Designing a minibinder for a Croceimicrobium pRiA4b Orf3-like protein

The target is the plasmid pRiA4b Orf3-like domain-containing protein from Croceimicrobium, or possibly one domain of it.

Target sequence: MSIKIRVVLDWEEEDVLRDLLVPADLNLDQLHLAILQSFQLSPGEMASFYHSNEDWEQGHEIPLMPFDERQTSMKDLQVQHVLGEEGDRLLYVYDFLEMWTFFLEVLSAEGPETERSKVVLIQGMRPEEAPKRPEAQGSNDLFADLDLDLDEFDDFDDYQE

Starting binder: SNPYKITDKFAQKFVDRKLPNSEIDDVKYLSDTEAIIFVYSKDSGLIYPVLLKRKGKRLKALMVSGHEEEYYLYANQ

A model of the two together, with the target as the first chain:
Amino acid sequence: MSIKIRVVLDWEEEDVLRDLLVPADLNLDQLHLAILQSFQLSPGEMASFYHSNEDWEQGHEIPLMPFDERQTSMKDLQVQHVLGEEGDRLLYVYDFLEMWTFFLEVLSAEGPETERSKVVLIQGMRPEEAPKRPEAQGSNDLFADLDLDLDEFDDFDDYQE
Amino acid sequence: SNPYKITDKFAQKFVDRKLPNSEIDDVKYLSDTEAIIFVYSKDSGLIYPVLLKRKGKRLKALMVSGHEEEYYLYANQ
């Protein structure tokens, strides 16, 4: 089965969110990478999921990189273990200096089977820096206002048929 | 034939050159010069849409924009 998860950037000024459809057995370290890709954030910084509740309170930590071998980490858990039911919630925090914060909620736990995770809803653009004040808007170097001069890509013209 | 048409070959070259460690999952042609490429990233394991808009020899590539409401329609497949 697949699980549909709404991932909402913690930003009071604008609605920036993605809906992801993921395999139920996806590991949380894989979900972490999918979230970053869907918001066009580069990986390589520290990150944690946190258990949460109806009030979005930050609960028990599930880190990407545990400091203690006894600590459960993202690679030890699957989406279905912590986001297996409609309405289940996690917080996700990426880059402990920037503090990119996201609210996760399961929209459906009985979706069609999928082998690969996919984005099924895209709304808004993230700001350039993690939200602290209104009016900050992110730009995506790869996808926003990317203009390519096709003269630098002459190969594109060679294969017209 | 339109010399500025976005074709399967054009889309493949865009991905090969601009999106490392990725492959095309599907392409939806909106017009001769506009297409949505559903790109699979091997690094993140995620399929995500890229809207290509071609105007002559220039190409714009957009994943998400507040001005691109059409994106949400195609992302909900």

Nothing here rests on measurement: every structure and every effect on binding is a computed prediction.

1. Binder L46 nestles among target A34, Q37, S38 and S117 through V119, while binder K57 forms a backbone hydrogen bond with target L150 and a salt bridge with D151. What happens to binding with L46Y/K57L? Result: It probably deteriorates sharply, and the starting design remains the running best. No reliable binding arrangement emerges. Tyrosine may be too bulky for leucine's niche, but the loss of lysine's charge could also contribute.

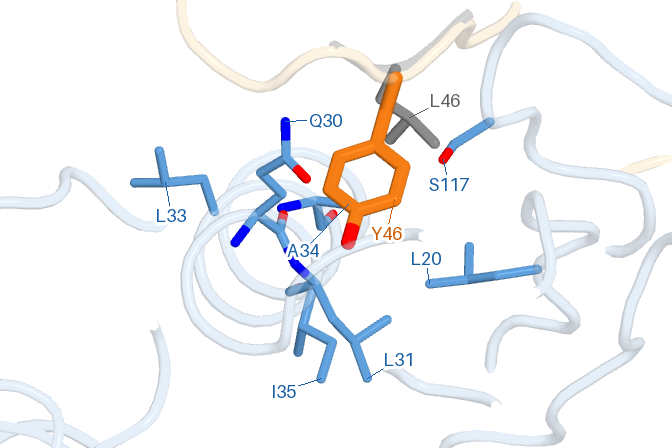
L46Y laid onto the earlier pose near target L33, A34 and S117, with the old side chain gray, the new one orange and target residues blue. In every panel, a dashed line is a polar contact in that particular model; only those that persist from model to model count as bonds in the text.

2. On the binder's first strand, E23 forms a salt bridge with target R116. Should we expect E23R to boost binding? Result: No, expect a decline, so the replacement is dropped. The new arginine sits close to R116, and binder D25 loses its own bridge to that residue. Repulsion between positive charges is the likely cause.

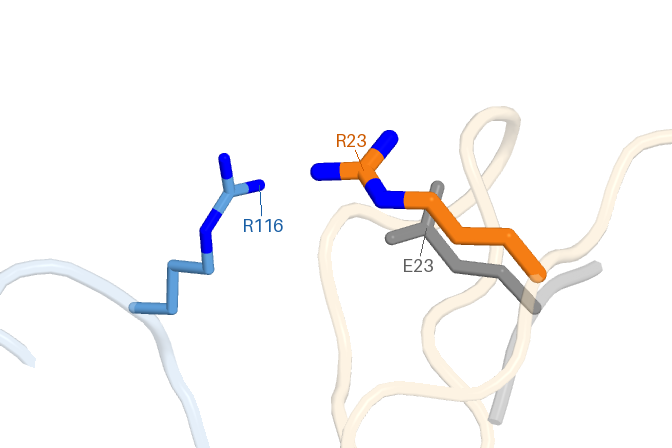
E23R beside target R116.

3. Binder L62, on the fourth strand, rests against target A144, and V64, in the following loop, grazes target I122. Is L62S/V64P an improvement over the running best? Result: No, it is predicted to be on par and is not kept. Serine meets target D145, and proline still only grazes I122. Binder F14 and K18 gain target L146 and binder H67 gains L121, while binder M63 loses F143, so the changes may offset one another.

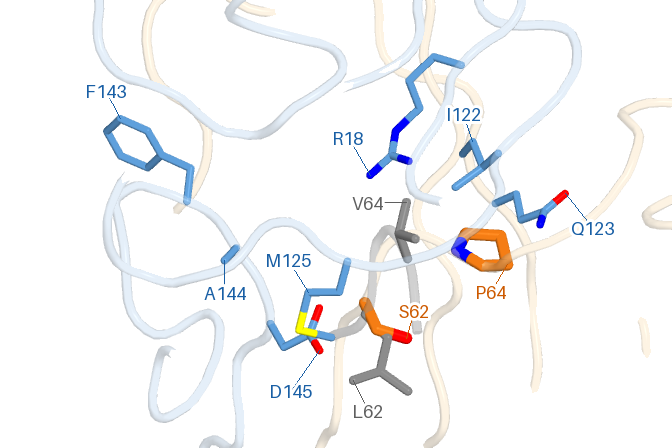
L62S/V64P near target I122, A144 and D145.

4. F14, in the binder's first helix, lies against target L148. What happens to binding with F14W? Result: It probably improves, and this variant becomes the running best. Yet tryptophan makes no lasting contact with the target. The binder shifts, its F10 leaving target L150 and its K13 leaving target D155. These contacts do not explain the gain.

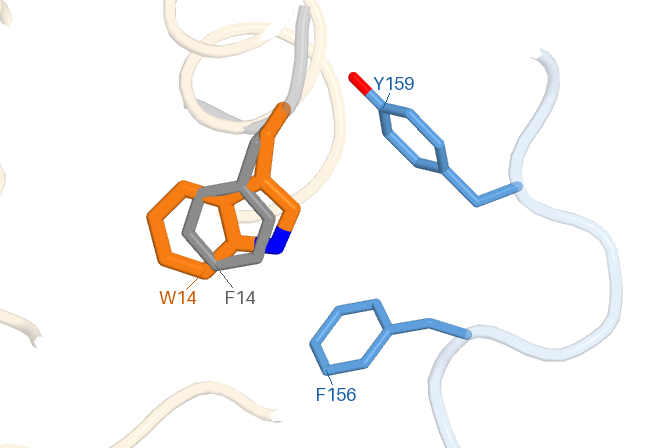
F14W near target F156 and Y159, with the old binder laid onto the new pose.

5. H67, in a binder loop, brushes target V120 and L121. Should we expect H67F to boost binding? Result: No, expect little change, and the running best stands. The binder shifts, but phenylalanine only skims V120. A more hydrophobic ring presumably offers little while it stays so loosely engaged.

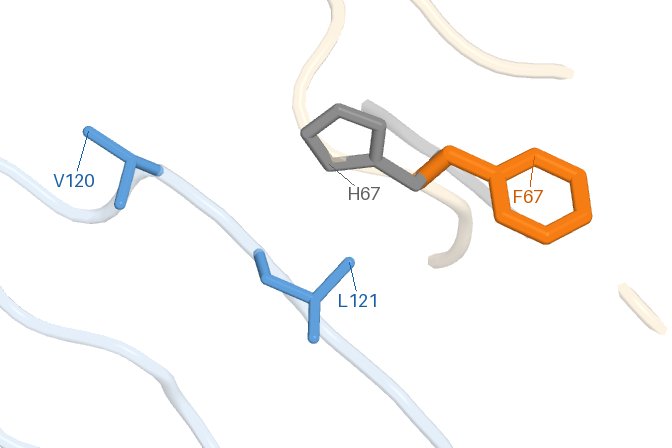
H67F near target V120 and L121.

6. In that loop, binder V64 still grazes target I122, and H67 brushes target V120 and L121. Is V64P/H67F an improvement over the running best? Result: Yes, a predicted improvement, and both replacements are carried forward. In a shifted pose, F67 lies against target V120 and I122 and forms a backbone hydrogen bond with I122. Binder S65 bonds to the backbone of target G124, and binder E69 forms a salt bridge with target K118. Since H67F alone made little difference, proline's rigidity may shape the loop so that it can settle against the target strand.

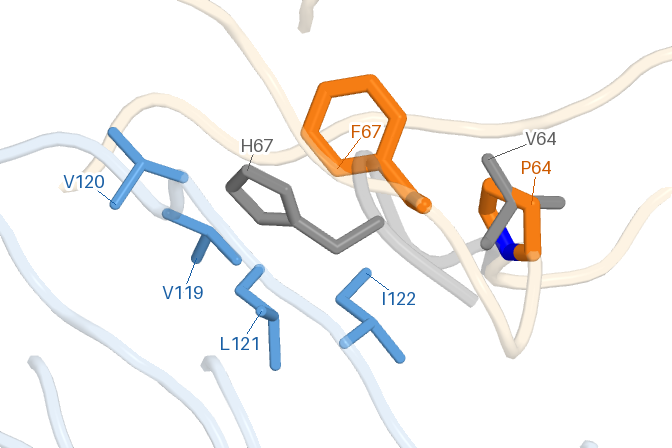
V64P/H67F along target V119 through I122, with the old binder laid onto the new pose.

7. Binder F67 now covers target V120 and I122 and bonds to the I122 backbone. What happens to binding with F67V? Result: It probably deteriorates, so phenylalanine stays. The binder adopts a different pose in which valine has no stable target contact. The shorter side chain may be unable to anchor this loop, at least without other changes.

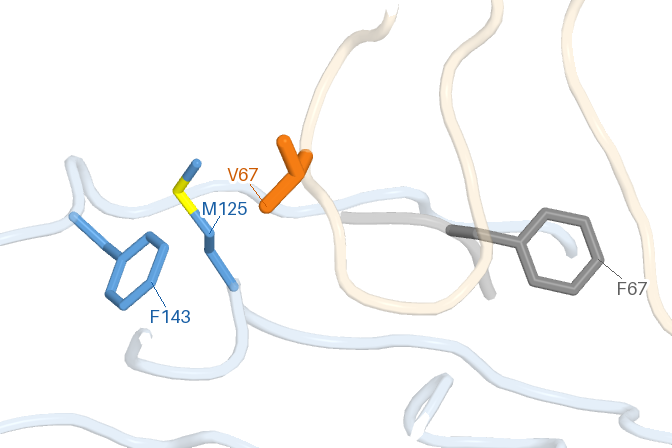
F67V near target M125 and F143, with the old binder laid onto the new pose.

8. Neither W14 nor L62 of the binder holds a lasting target contact at this stage. Should we expect W14F/L62A to boost binding? Result: No, expect about the same, and neither replacement is kept. As the binder shifts, F14 meets target L146, L148 and F156, and A62 meets target D145. Added contacts with this acidic tail of the target bring no net predicted benefit, perhaps because the tail is flexible.

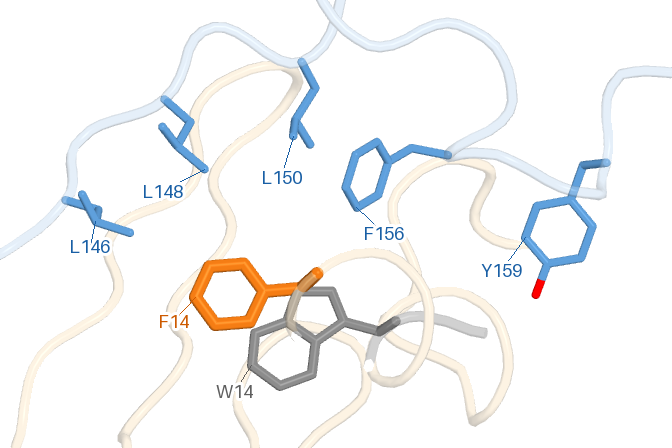
W14F among target L146, L148 and F156.

9. Binder K57, in the loop before the fourth strand, no longer engages the target consistently. Is K57W an improvement over the running best? Result: No, it is a predicted step backward and is discarded. Tryptophan finds no steady partner either. The binder shifts, gaining contacts through P64 and Y72 but losing the D25 salt bridge to target R116, the S41 hydrogen bond to target Q37 and the M63 contact with target S38. The cost seems to arise indirectly, through these losses.

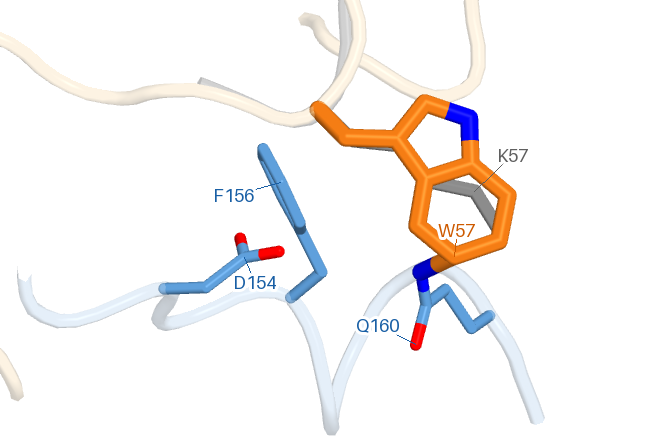
K57W near target D154, F156 and Q160.

10. Y74, in the binder's second helix, has no regular target partner. What happens to binding with Y74I? Result: It probably stays level, and tyrosine is retained. Isoleucine does not engage the target either, which suggests that this position lies outside the interface.

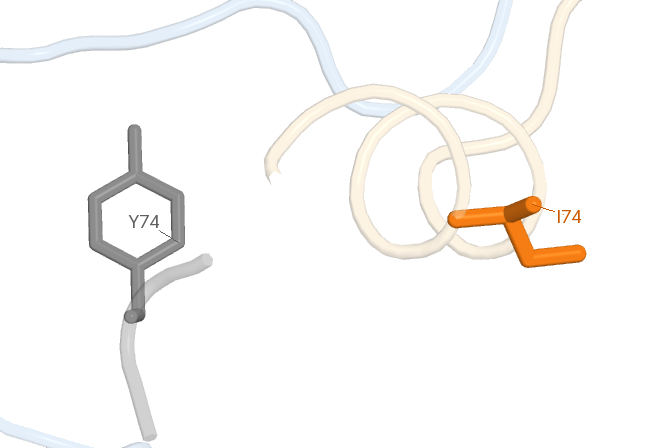
Y74I with the old binder laid onto the new pose and no target residue close enough to draw.

11. R58, on the binder's fourth strand, makes no persistent target contact. Should we expect R58Y to boost binding? Result: No, expect much the same, so arginine stays. Tyrosine does reach target L150, but one more hydrophobic contact on the tail apparently adds little.

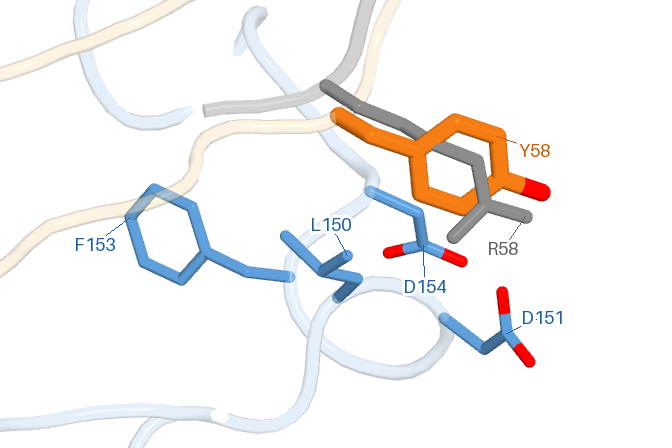
R58Y near target L150, D151 and F153.

12. Binder S44 sits against target L33 and Q37 and hydrogen-bonds to Q37. Its neighbor G45 brushes target S117, while binder K18 has no steady partner. Is K18Y/S44W/G45H an improvement over the running best? Result: No, it is predicted to be a large step backward and is dropped. Y18 reaches target L148, W44 keeps serine's contacts and adds target P43, and H45 skims target Q30 and S117. But the binder shifts, with S41 losing its bond to target Q37, L46 leaving target S38 and E69 no longer resting on target K118. Bulk in a small turn may unseat its neighbors, though no replacement can be blamed individually.

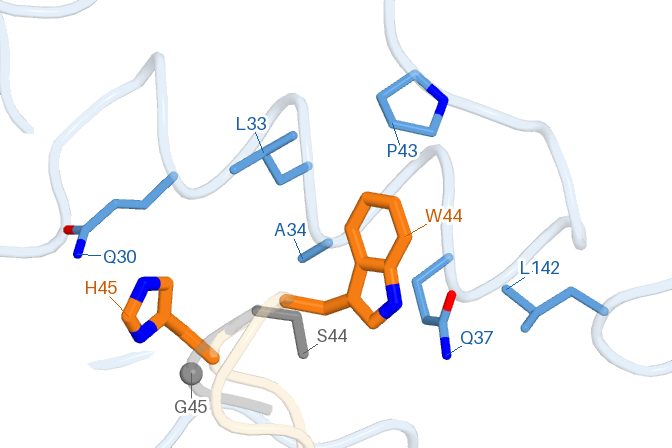
S44W/G45H near target Q30, L33, Q37 and P43.

13. Binder F67 lies on target V120 and I122, while helix residues R17 and Y71 of the binder have no lasting target contacts. What happens to binding with R17E/F67V/Y71N? Result: It probably stays level, and the running best is unchanged. In a shifted pose, V67 meets target L121, E17 grazes target Y159 and N71 stays unengaged. Binder S65 loses its bond to target G124, but binder E68 gains a backbone bond with target V120 and binder T7 bonds to target E161. F67V alone was unfavorable, so its companions appear to compensate, perhaps by permitting this rearrangement.

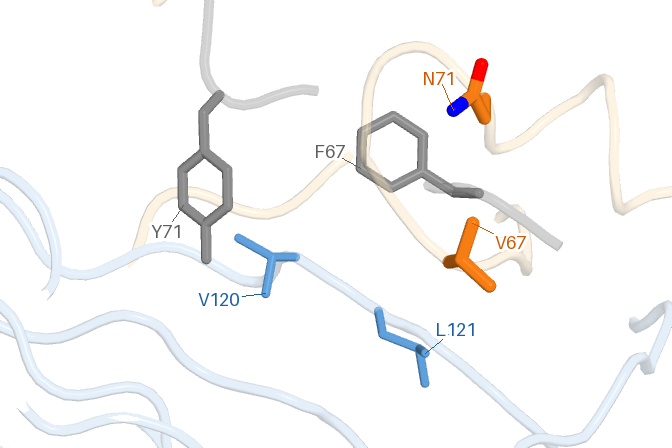
F67V/Y71N near target V120 and L121, with the old binder laid onto the new pose.

14. Binder S65 hydrogen-bonds to the backbone of target G124, while binder strand residues K28 and L62 lack steady partners. Should we expect K28L/L62A/S65D to boost binding? Result: Yes, a boost is likely, and this variant becomes the running best. D65 keeps the G124 bond, A62 brushes target F143 and L28 remains unengaged. Binder E69 moves its salt bridge from target K118 to K4, and binder Y72 settles against K118 and bonds to the backbone of target V119. Binder E68 leaves target L121. A better seated second helix may explain the gain, but the credit cannot be divided among the replacements.

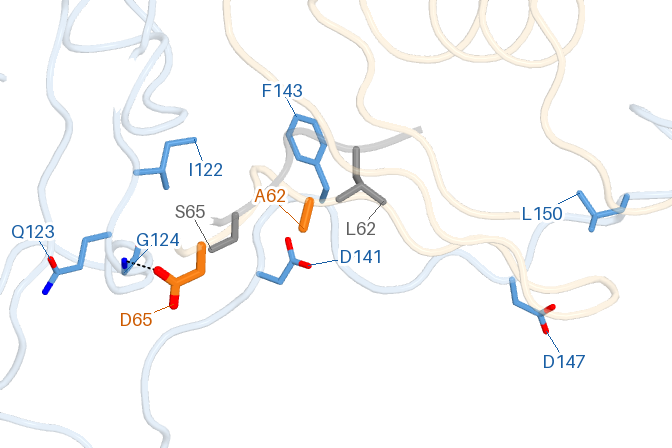
L62A/S65D near target I122, G124 and F143.

15. Binder D43, in a loop, grazes target L33, and binder K13, in the first helix, has no consistent contact. Is K13L/D43F an improvement over the running best? Result: No, it is predicted to be on par and is not adopted. The binder shifts and F43 rests on target L33 and P43, while L13 finds no partner. The extra hydrophobic contact may be too peripheral to matter.

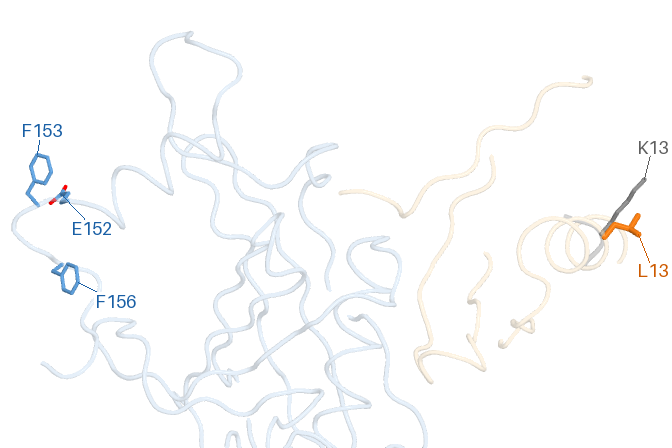
K13L near target E152, F153 and F156.

16. P49, on the binder's third strand, fits against target V119 and I122. What happens to binding with P49V? Result: It probably deteriorates sharply, so proline stays. The variant yields no trustworthy model of the complex. Valine is also small and hydrophobic, so proline's ring shape or its hold on the backbone is likely what matters.

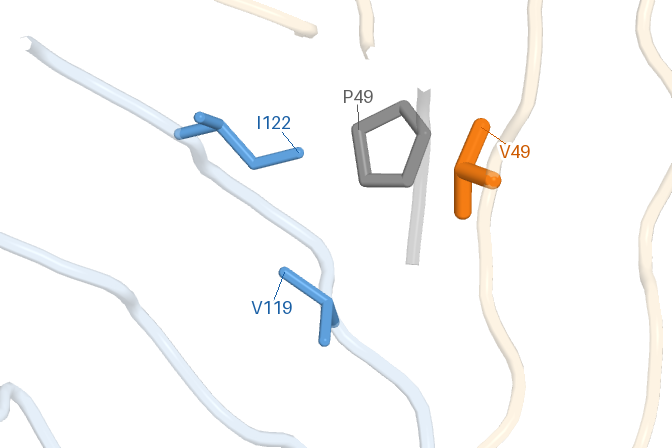
P49V beside target V119 and I122.

The best design overall is variant 14, which carries F14W/K28L/L62A/V64P/S65D/H67F and is predicted to bind far better than the starting design, with a confidently modelled interface.

Final binder: SNPYKITDKFAQKWVDRKLPNSEIDDVLYLSDTEAIIFVYSKDSGLIYPVLLKRKGKRLKAAMPDGFEEEYYLYANQ

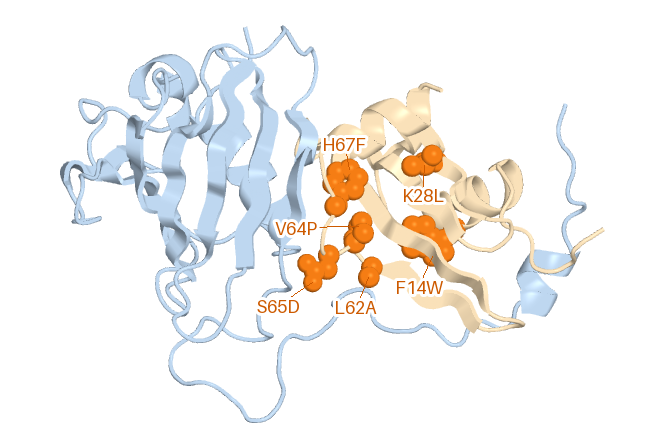
The whole final complex, with the target pale blue, the binder pale orange and the side chains that differ from the start as orange spheres.

What does this target want? The predictions favor a binder that follows the target strand from S117 to I122 and touches the adjacent helix around Q37. Binder I47 pairs backbones with that strand, L46 fits between strand and helix, and Y48, P49 and M63 add packing. Proline is favored at 49, as is a compact hydrophobic residue at 46, although tyrosine there was tested only alongside another replacement. Small polar S41 and S44 supply hydrogen bonds to target Q37, and acidic D25 complements target R116.

Farther along, the predictions favor P64 together with aromatic F67 over target V120 and I122, a polar residue at 65 to bond with target G124, acidic E69 near target K4, and aromatic Y72 against target K118. W14 is carried along without a clear contact to explain its benefit.

The predictions argue against positive charge facing target R116, tryptophan at binder position 57 and, less certainly, bulk at binder positions 44 through 46. They offer little reward for adding hydrophobic contacts with the target's acidic tail.